The starting design was an 83-residue helical minibinder that lay with its second and third helices against the target, an HTH-like domain-containing protein from Pseudomonadota (possibly a single domain of it).

Target sequence: MPTKARKTWAQQLQQNYSVTIAMSCAIVGLSRCAYYYQPKLQDDSVMVSVLNAITDQHLRWGFPKYFNRIKKLGYQWNHKRVYRVYCELKLHLRVKRKKRIPPL

Starting design: SNAFERLYNALDDDDYNSKLLIRDIMRSIRAYRNGRMSRDKIITLLKLFIIGVSMRILDRPDYADEFREVRRELERILRRVQQ

Predicted structure:
């Protein structure tokens, strides 16, 4: 049985029979790592464009402000998905830079 | 001797997933016998465990006879619970 089918089945067991994730994986023969794996094949192109546009206009905002602006623009993307893309674009690494005052 | 324990001890540690299945079988039967699990719940779990063991018979030909023994014991327990 293919891994994708085993994952779907484990999810159904969990939902339909109130068994734990660990038990569901054991029944279908799926590792816990394979159960939690999420491929990056979702089409995030619109979200990437929106995040880049907002960050170009508001370089010093933190993620909560970007997410609130996205919601005000009418997008219904969930917080986890937007945060994942935000991190993939390395926007979380835009630490507030204190310019070093040249020594001496 | 207990077919579940024999298979659990015979499986290589590398097949941790199969060892977890056998452990979950033993714990579930014990929970039912100790009054900690309903009759309807153990019937559901036994049917699921039989499916999981049947998959291992195909996936692990090196242990197929041992998994068949475990499946027979699960089927026996299921019939007894359903009476």
């Amino acid at each position: 049985m293919p891994t994708k089918a085993r994952k779907t089945w484990a999810q159904q067991l969990q939902q339909n029979y109130s068994v734990t994730i660990a038990m569901s994986c054991a029944i279908v023969g799926l590792s816990r790592c394979a159960y939690y794996y999420q491929p990056k094949l979702q089409d995030d192109s619109v979200m990437v464009s929106v995040l880049n546009a907002i960050t170009d206009q508001h370089l010093r905002w933190g993620f909560p402000k970007y997410f609130n602006r996205i919601k005000k623009l009418g997008y219904q993307w969930n917080h986890k998905r937007v945060y994942r893309v935000y991190c993939e674009l390395k926007l979380h690494l835009r630490v507030k830079r204190k310019k070093r005052i040249p020594p001496l | 001797s207990n077919a579940f324990e024999r298979l659990y001890n015979a499986l290589d540690d590398d097949d941790y997933n199969s060892k977890l299945l056998i452990r979950d079988i033993m714990r579930s039967i014990r929970a039912y016998r100790n009054g900690r699990m309903s009759r309807d719940k153990i019937i559901t779990l036994l049917k699921l465990f039989i499916i999981g063991v049947s998959m291992r018979i195909l996936d692990r030909p090196d242990y197929a006879d041992e998994f068949r023994e475990v499946r027979r014991e699960l089927e026996r327990i299921l019939r007894r619970v359903q009476q």

Helix 2 of the binder rested on the target between Met23 and Leu30. Helix 3 laid hydrophobic side chains on the target's Trp9, Leu13, Tyr17, Met23 and Ile27, with polar contacts on either side. Every structure and binding outcome described here came from computation rather than experiment. Each mutant was made from, and compared with, the best design so far, called the current lead.

## Mutant 1: N17G and L21A

In helix 2 of the binder, Asn17 hydrogen-bonded to the backbone of the target's Cys25 and Leu30 and lay against Gly29, while Leu21 rested on the target's Ala26 and Ile27. N17G with L21A made for a worse predicted binder, with no reliable bound structure. Both mutations removed side-chain atoms from the interface, and glycine may also have loosened the helix. The starting design remained the lead.

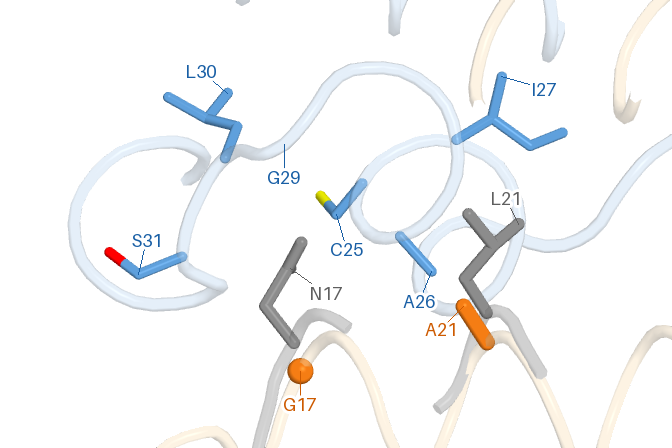
N17G and L21A are laid onto the earlier pose near target Cys25, Ala26, Ile27 and Leu30, with old side chains gray, new ones orange and target residues blue. Here and below, any dashes link polar atoms that lie close in one sampled model; the text follows the consensus of the predictions, so the two can differ.

## Mutant 2: L20M and D59E

The binder's Leu20, in helix 2, grazed target Ala26, and Asp59, in helix 3, formed a salt bridge with target Arg6. Modelling indicated that L20M with D59E strengthened the interface, and both were carried forward. Met20 and Glu59 kept the same partners, so the contacts did not explain the gain. The longer glutamate may have reached the arginine more comfortably, but neither mutation was tested alone.

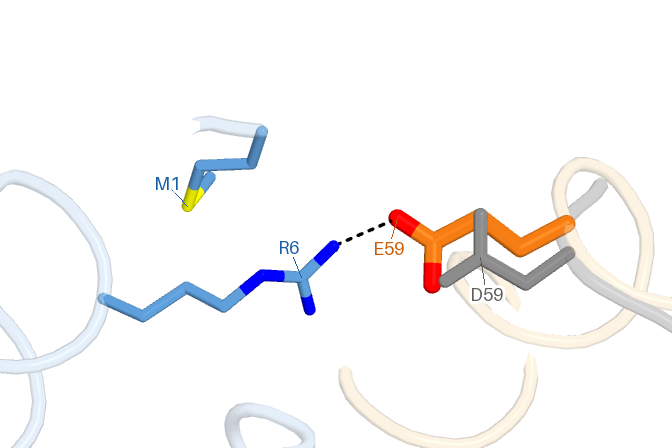
D59E is shown with target Met1 and Arg6.

## Mutant 3: N17V

N17V replaced the binder asparagine that hydrogen-bonded to the target backbone at Cys25 and Leu30. The predicted affinity far exceeded that of the current lead, and the mutation was kept. Val17 gave up the hydrogen bonds and nestled against the target's loop at Gly29, Leu30 and Ser31. A compact nonpolar group probably suited this surface better than an amide, which must shed water before it can bond.

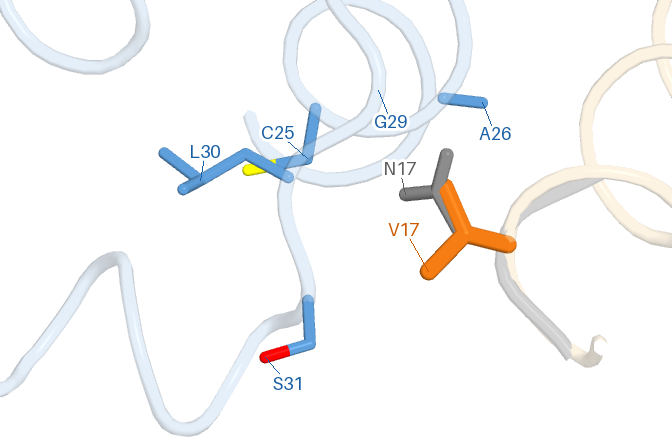
N17V is shown near target Cys25, Gly29, Leu30 and Ser31, with the old binder laid onto the new pose.

## Mutant 4: L7I and R56S

The binder's Leu7, in helix 1, had no lasting contact with the target, whereas Arg56, in helix 3, hydrogen-bonded to the backbone of target Ala26 and Ile27. The L7I and R56S mutant was predicted to engage the target far less strongly than the current lead and could not be placed with confidence. Serine was probably too short to reach that backbone, although Ile7 might also have disturbed the binder's fold.

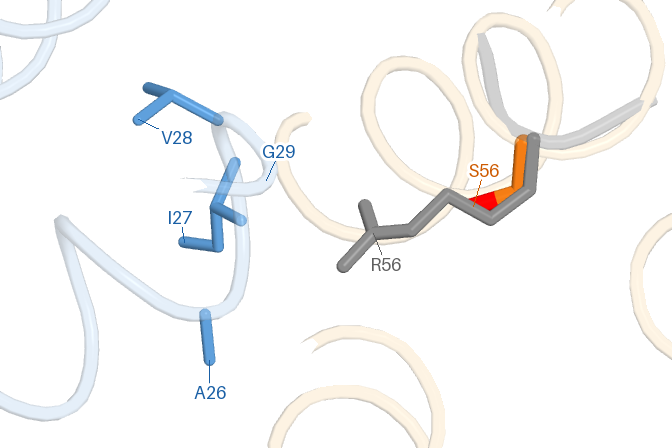
R56S is laid onto the earlier pose beside target Ala26 through Gly29.

## Mutant 5: M20Y and K41M

The binder's Met20 brushed target Ala26, and Lys41, in helix 3, hydrogen-bonded to the backbone of target Tyr17 and Ser18. With M20Y and K41M, recognition of the target was expected to deteriorate, so neither was kept. Tyr20 still only brushed Ala26, and Met41 made only slight contact with Ser18. The likelier cause was methionine's inability to donate hydrogen bonds to backbone carbonyls.

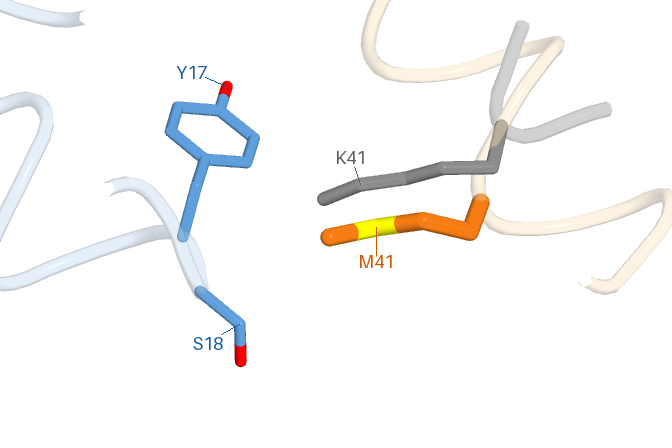
K41M is shown with target Tyr17 and Ser18.

## Mutant 6: K41R and R56Y

K41R and R56Y changed binder residues that bonded to the target backbone, Lys41 at Tyr17 and Ser18, and Arg56 at Ala26 and Ile27. The pair made for a better predicted binder, which became the current lead.

Arg41 preserved the lysine's bonds, while Tyr56 bonded to the Ala26 backbone and lay against target Gly29. Elsewhere, binder Met20 settled onto Ala26 and Glu59 gained a hydrogen bond to the backbone of target Met1, though binder Leu48 lost its packing on Ile27. Glycine leaves room for a flat ring, which may have favored tyrosine, but the credit could not be divided between the mutations.

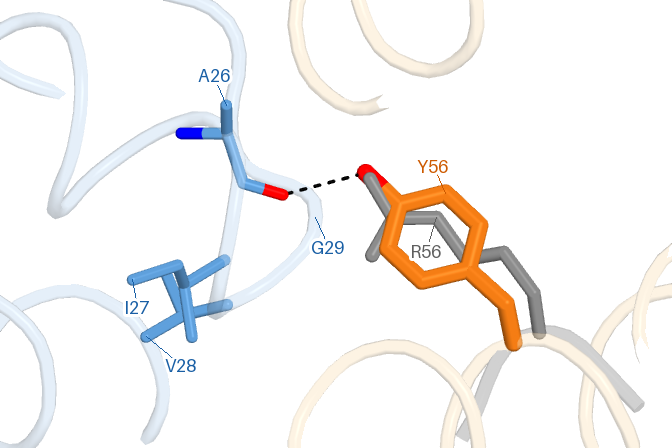
R56Y is shown with target Ala26 through Gly29.

## Mutant 7: L21V and L48I

The binder's Leu21 covered target Ala26 and Ile27, and Leu48, in helix 3, covered target Leu13 and Tyr17. In the model, L21V with L48I greatly weakened the interface, leaving no dependable bound arrangement. Both new residues branch at the beta carbon, next to the backbone, and may have fitted the helices and the hydrophobic surface less well than leucine.

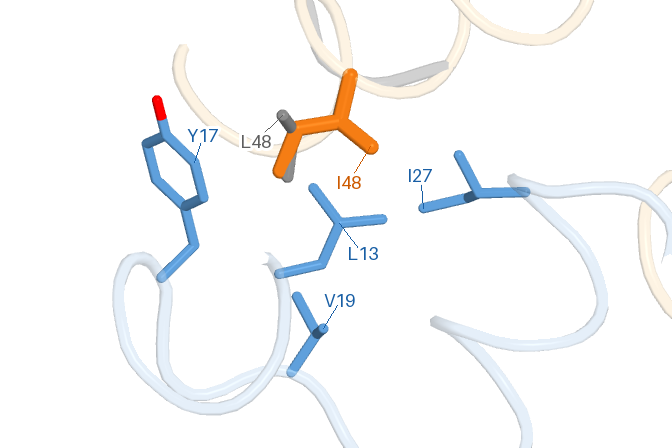
L48I is laid onto the earlier pose among target Leu13, Tyr17, Val19 and Ile27.

## Mutant 8: L21I and S28D

L21I altered the binder leucine on target Ala26 and Ile27, and S28D replaced a helix 2 serine at the edge of target Met23. The computed affinity trailed far behind that of the current lead, and the binding mode was uncertain. Isoleucine kept leucine's volume but changed its shape, while aspartate brought a charge near a nonpolar side chain. Either could have been responsible.

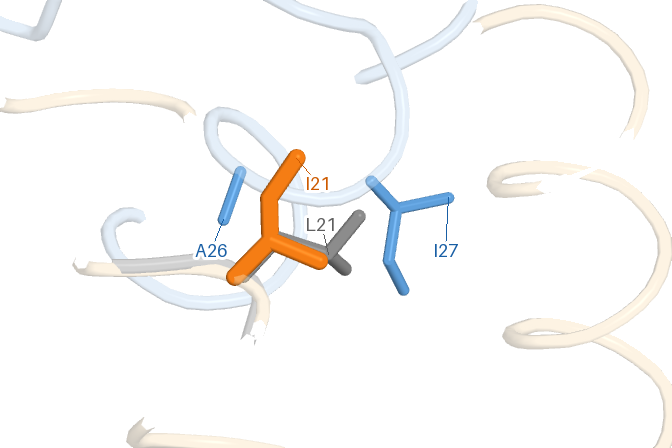
L21I is laid onto the earlier pose beside target Ala26 and Ile27.

## Mutant 9: T44F and E59Y

In helix 3 of the binder, Thr44 lay against target Tyr17, and Glu59 paired with target Arg6 and bonded to the Met1 backbone. The T44F and E59Y mutant was predicted to engage the target much less strongly than the current lead, and no credible complex emerged. Tyrosine could not supply the charge for a salt bridge, and phenylalanine may have crowded Tyr17.

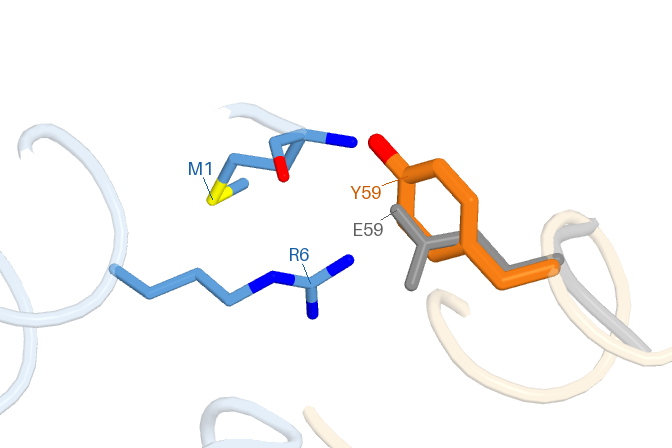
E59Y is laid onto the earlier pose near target Met1 and Arg6.

## Mutant 10: Y56L

Y56L removed the binder tyrosine that bonded to the target's Ala26 backbone and covered Gly29. Predicted recognition deteriorated sharply, and the binder had no well-defined position on the target. Here a single mutation was responsible. Arginine and tyrosine are both long hydrogen-bond donors with flat groups, so the site apparently needed more than leucine's hydrophobic bulk.

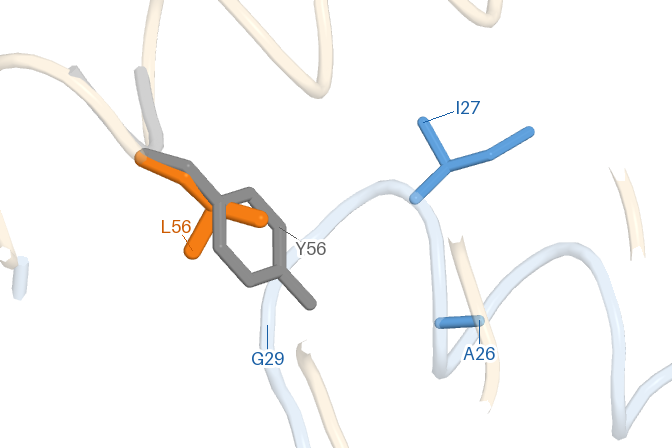
Y56L is laid onto the earlier pose beside target Ala26, Ile27 and Gly29.

## Mutant 11: F49H and L58K

In helix 3 of the binder, Phe49 pressed on target Met23 and Ile27, while Leu58 made no persistent contact. F49H with L58K made for an essentially unchanged predicted binder, and the current lead was retained. His49 met the same target residues, and Lys58 stayed clear of the interface. A smaller, more polar ring seemed able to stand in for phenylalanine.

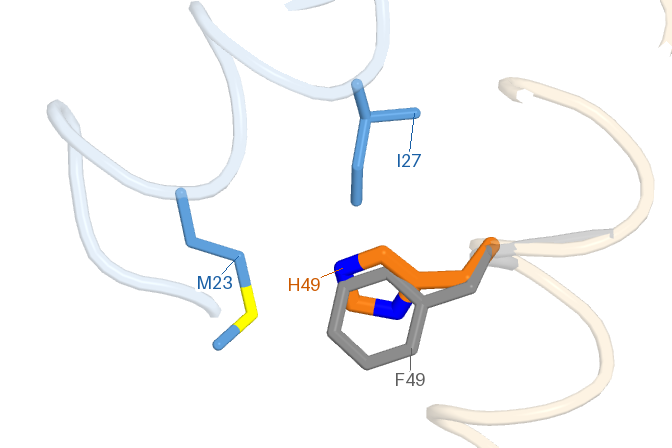
F49H is shown with target Met23 and Ile27.

## Mutant 12: D24N and F49R

The binder's Asp24, in helix 2, skimmed target Ala22, Met23 and Ala26, and Phe49 sat on Met23 and Ile27. Modelling indicated that D24N with F49R severely weakened the interface, and it gave no trustworthy complex. Unlike histidine, arginine would have placed a long, fully charged side chain on this nonpolar patch. That was a plausible cause, although losing the charge of Asp24 may also have mattered.

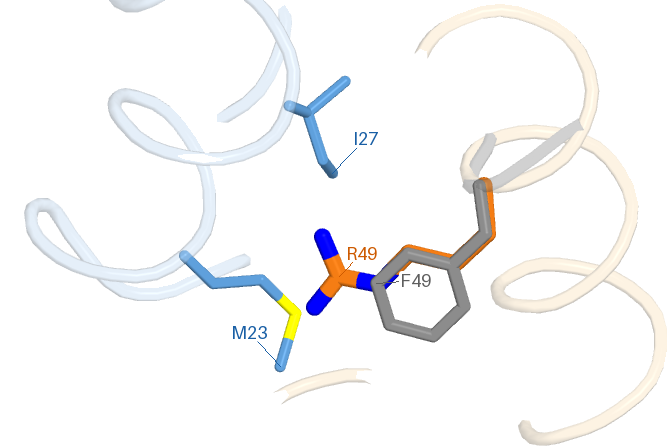
F49R is laid onto the earlier pose beside target Met23 and Ile27.

## Mutant 13: L45V and I51V

L45V and I51V shortened helix 3 side chains of the binder, where Leu45 lightly touched target Val19 and Met23 and Ile51 leaned on target Trp9. The expected affinity trailed that of the current lead. Val51 still reached Trp9, but Val45 had no stable contact, and binder Met55 lost its packing on target Val28. The smaller residues probably left the hydrophobic interface less well filled.

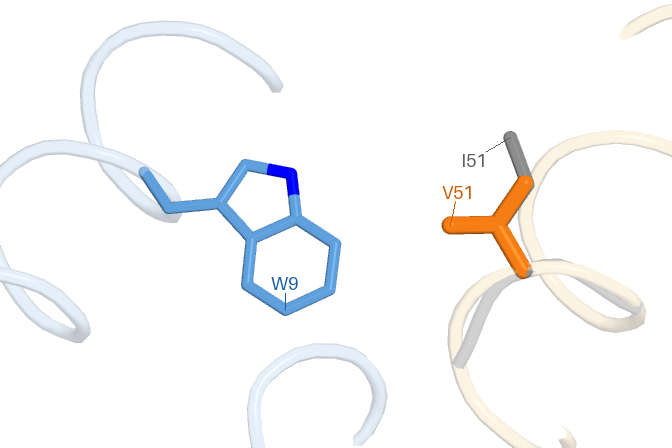
I51V is shown with target Trp9.

## Mutant 14: L58K

L58K was next made alone, at a binder position with no regular target partner. The mutant was predicted to engage the target about as strongly as the current lead and was not adopted. Lys58 likewise stayed out of contact, which probably explained the tolerance. The result also supported reading F49H as neutral in its own right.

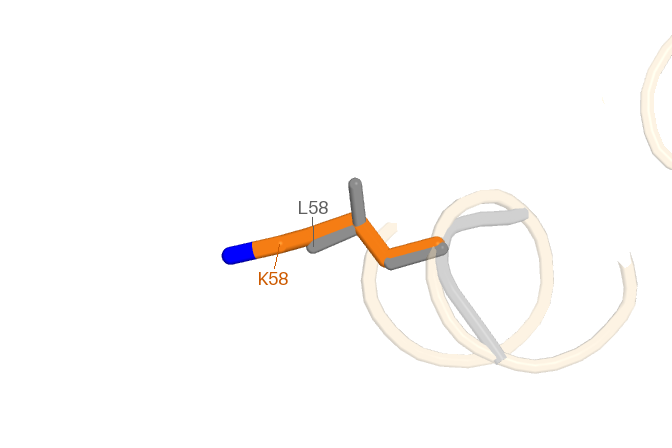
L58K is shown with no target residue close enough to be drawn.

## Mutant 15: L21V and M55I

The binder's Leu21 lay on target Ala26 and Ile27, and Met55, in helix 3, spanned target Trp9 and Val28. With L21V and M55I, recognition was expected to deteriorate greatly, and the bound orientation could not be established. Isoleucine may have lacked methionine's reach and flexibility. Every replacement of Leu21 had now accompanied a loss, although always alongside another mutation.

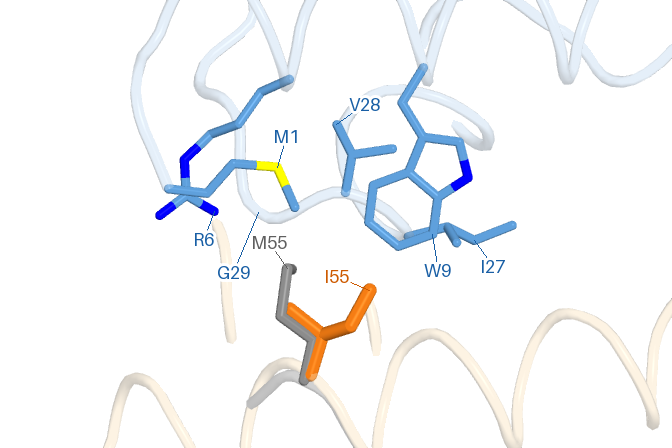
M55I is laid onto the earlier pose near target Arg6, Trp9, Ile27 and Val28.

## Mutant 16: R41T and G52Y

In helix 3 of the binder, Arg41 bonded to the backbone of target Tyr17 and Ser18, and Gly52 just met target Ile27. R41T with G52Y made for a far worse predicted binder, without a convincing bound structure. Threonine was probably too short to keep the bonds, and a tyrosine in the space left by glycine may have collided with the target.

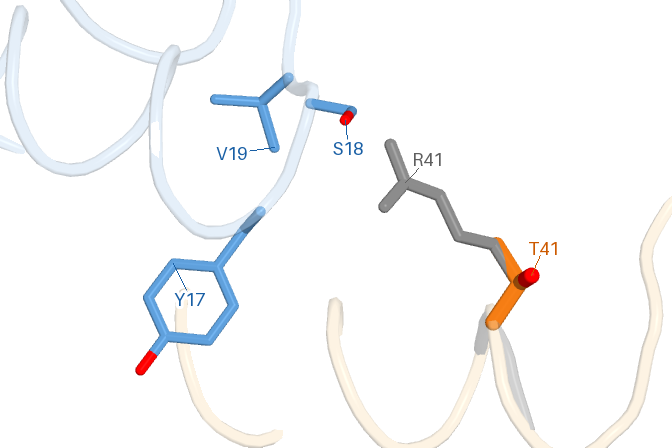
R41T is laid onto the earlier pose beside target Tyr17, Ser18 and Val19.

## Mutant 17: V17I and R41K

V17I enlarged the binder valine on the target's Gly29 to Ser31 loop, and R41K restored lysine where arginine bonded to target Tyr17 and Ser18. In the model, the pair greatly weakened the interface. Ile17 touched the same loop residues, while Lys41 bonded to Ser18 but not Tyr17. Since lysine had served in earlier leads, these small contact changes did not fully explain the loss, and isoleucine's extra bulk may have contributed.

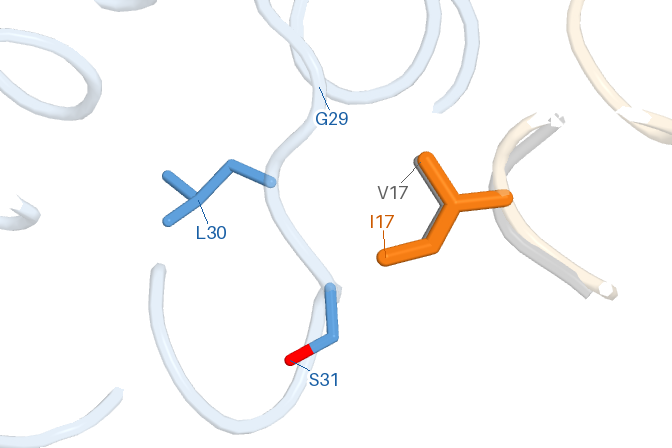
V17I is shown with target Gly29, Leu30 and Ser31.

## The resulting design

Mutant 6 was the best overall, carrying N17V, L20M, K41R, R56Y and D59E. Its interface was modelled with confidence, and it was predicted to bind far better than the starting design.

Final sequence: SNAFERLYNALDDDDYVSKMLIRDIMRSIRAYRNGRMSRDRIITLLKLFIIGVSMYILERPDYADEFREVRRELERILRRVQQ

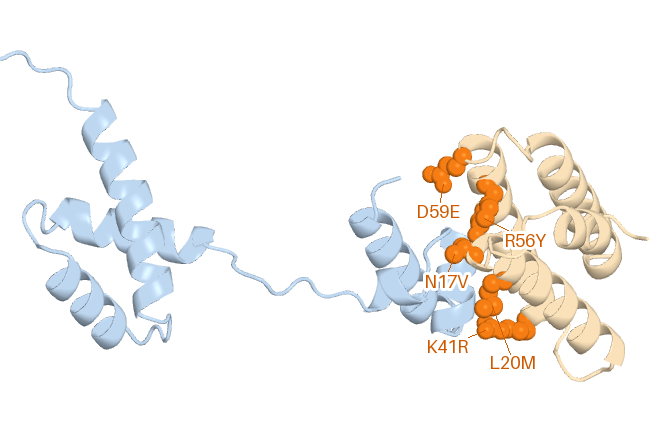
The whole final complex is shown with the target pale blue, the binder pale orange and the side chains that differ from the start as orange spheres.

The predictions favored a closely fitted hydrophobic center. On the binder, this meant Met20 and Leu21 over target Ala26, with Leu21 also reaching Ile27, then Thr44 and Leu48 at target Tyr17, Ile51 and Met55 at target Trp9, and a ring, phenylalanine or histidine, at position 49 over target Met23 and Ile27. Around that center they favored valine at binder position 17 against the Gly29 loop, long hydrogen-bond donors at 41 and 56 for the target's backbone (Arg41 and Tyr56 in the best design), and an acidic residue at 59 for target Arg6. Position 58 accepted leucine or lysine.

The clearest single changes were the predicted gain from Val17 and the predicted loss from Leu56. More tentatively, because the mutations came in pairs, the predictions argued against shortening the hydrophobic side chains or swapping in beta-branched ones at 21, 48 and 55, adding charge beside target Met23, placing large rings at 44 or 52, and removing the long donor at 41 or the acid at 59.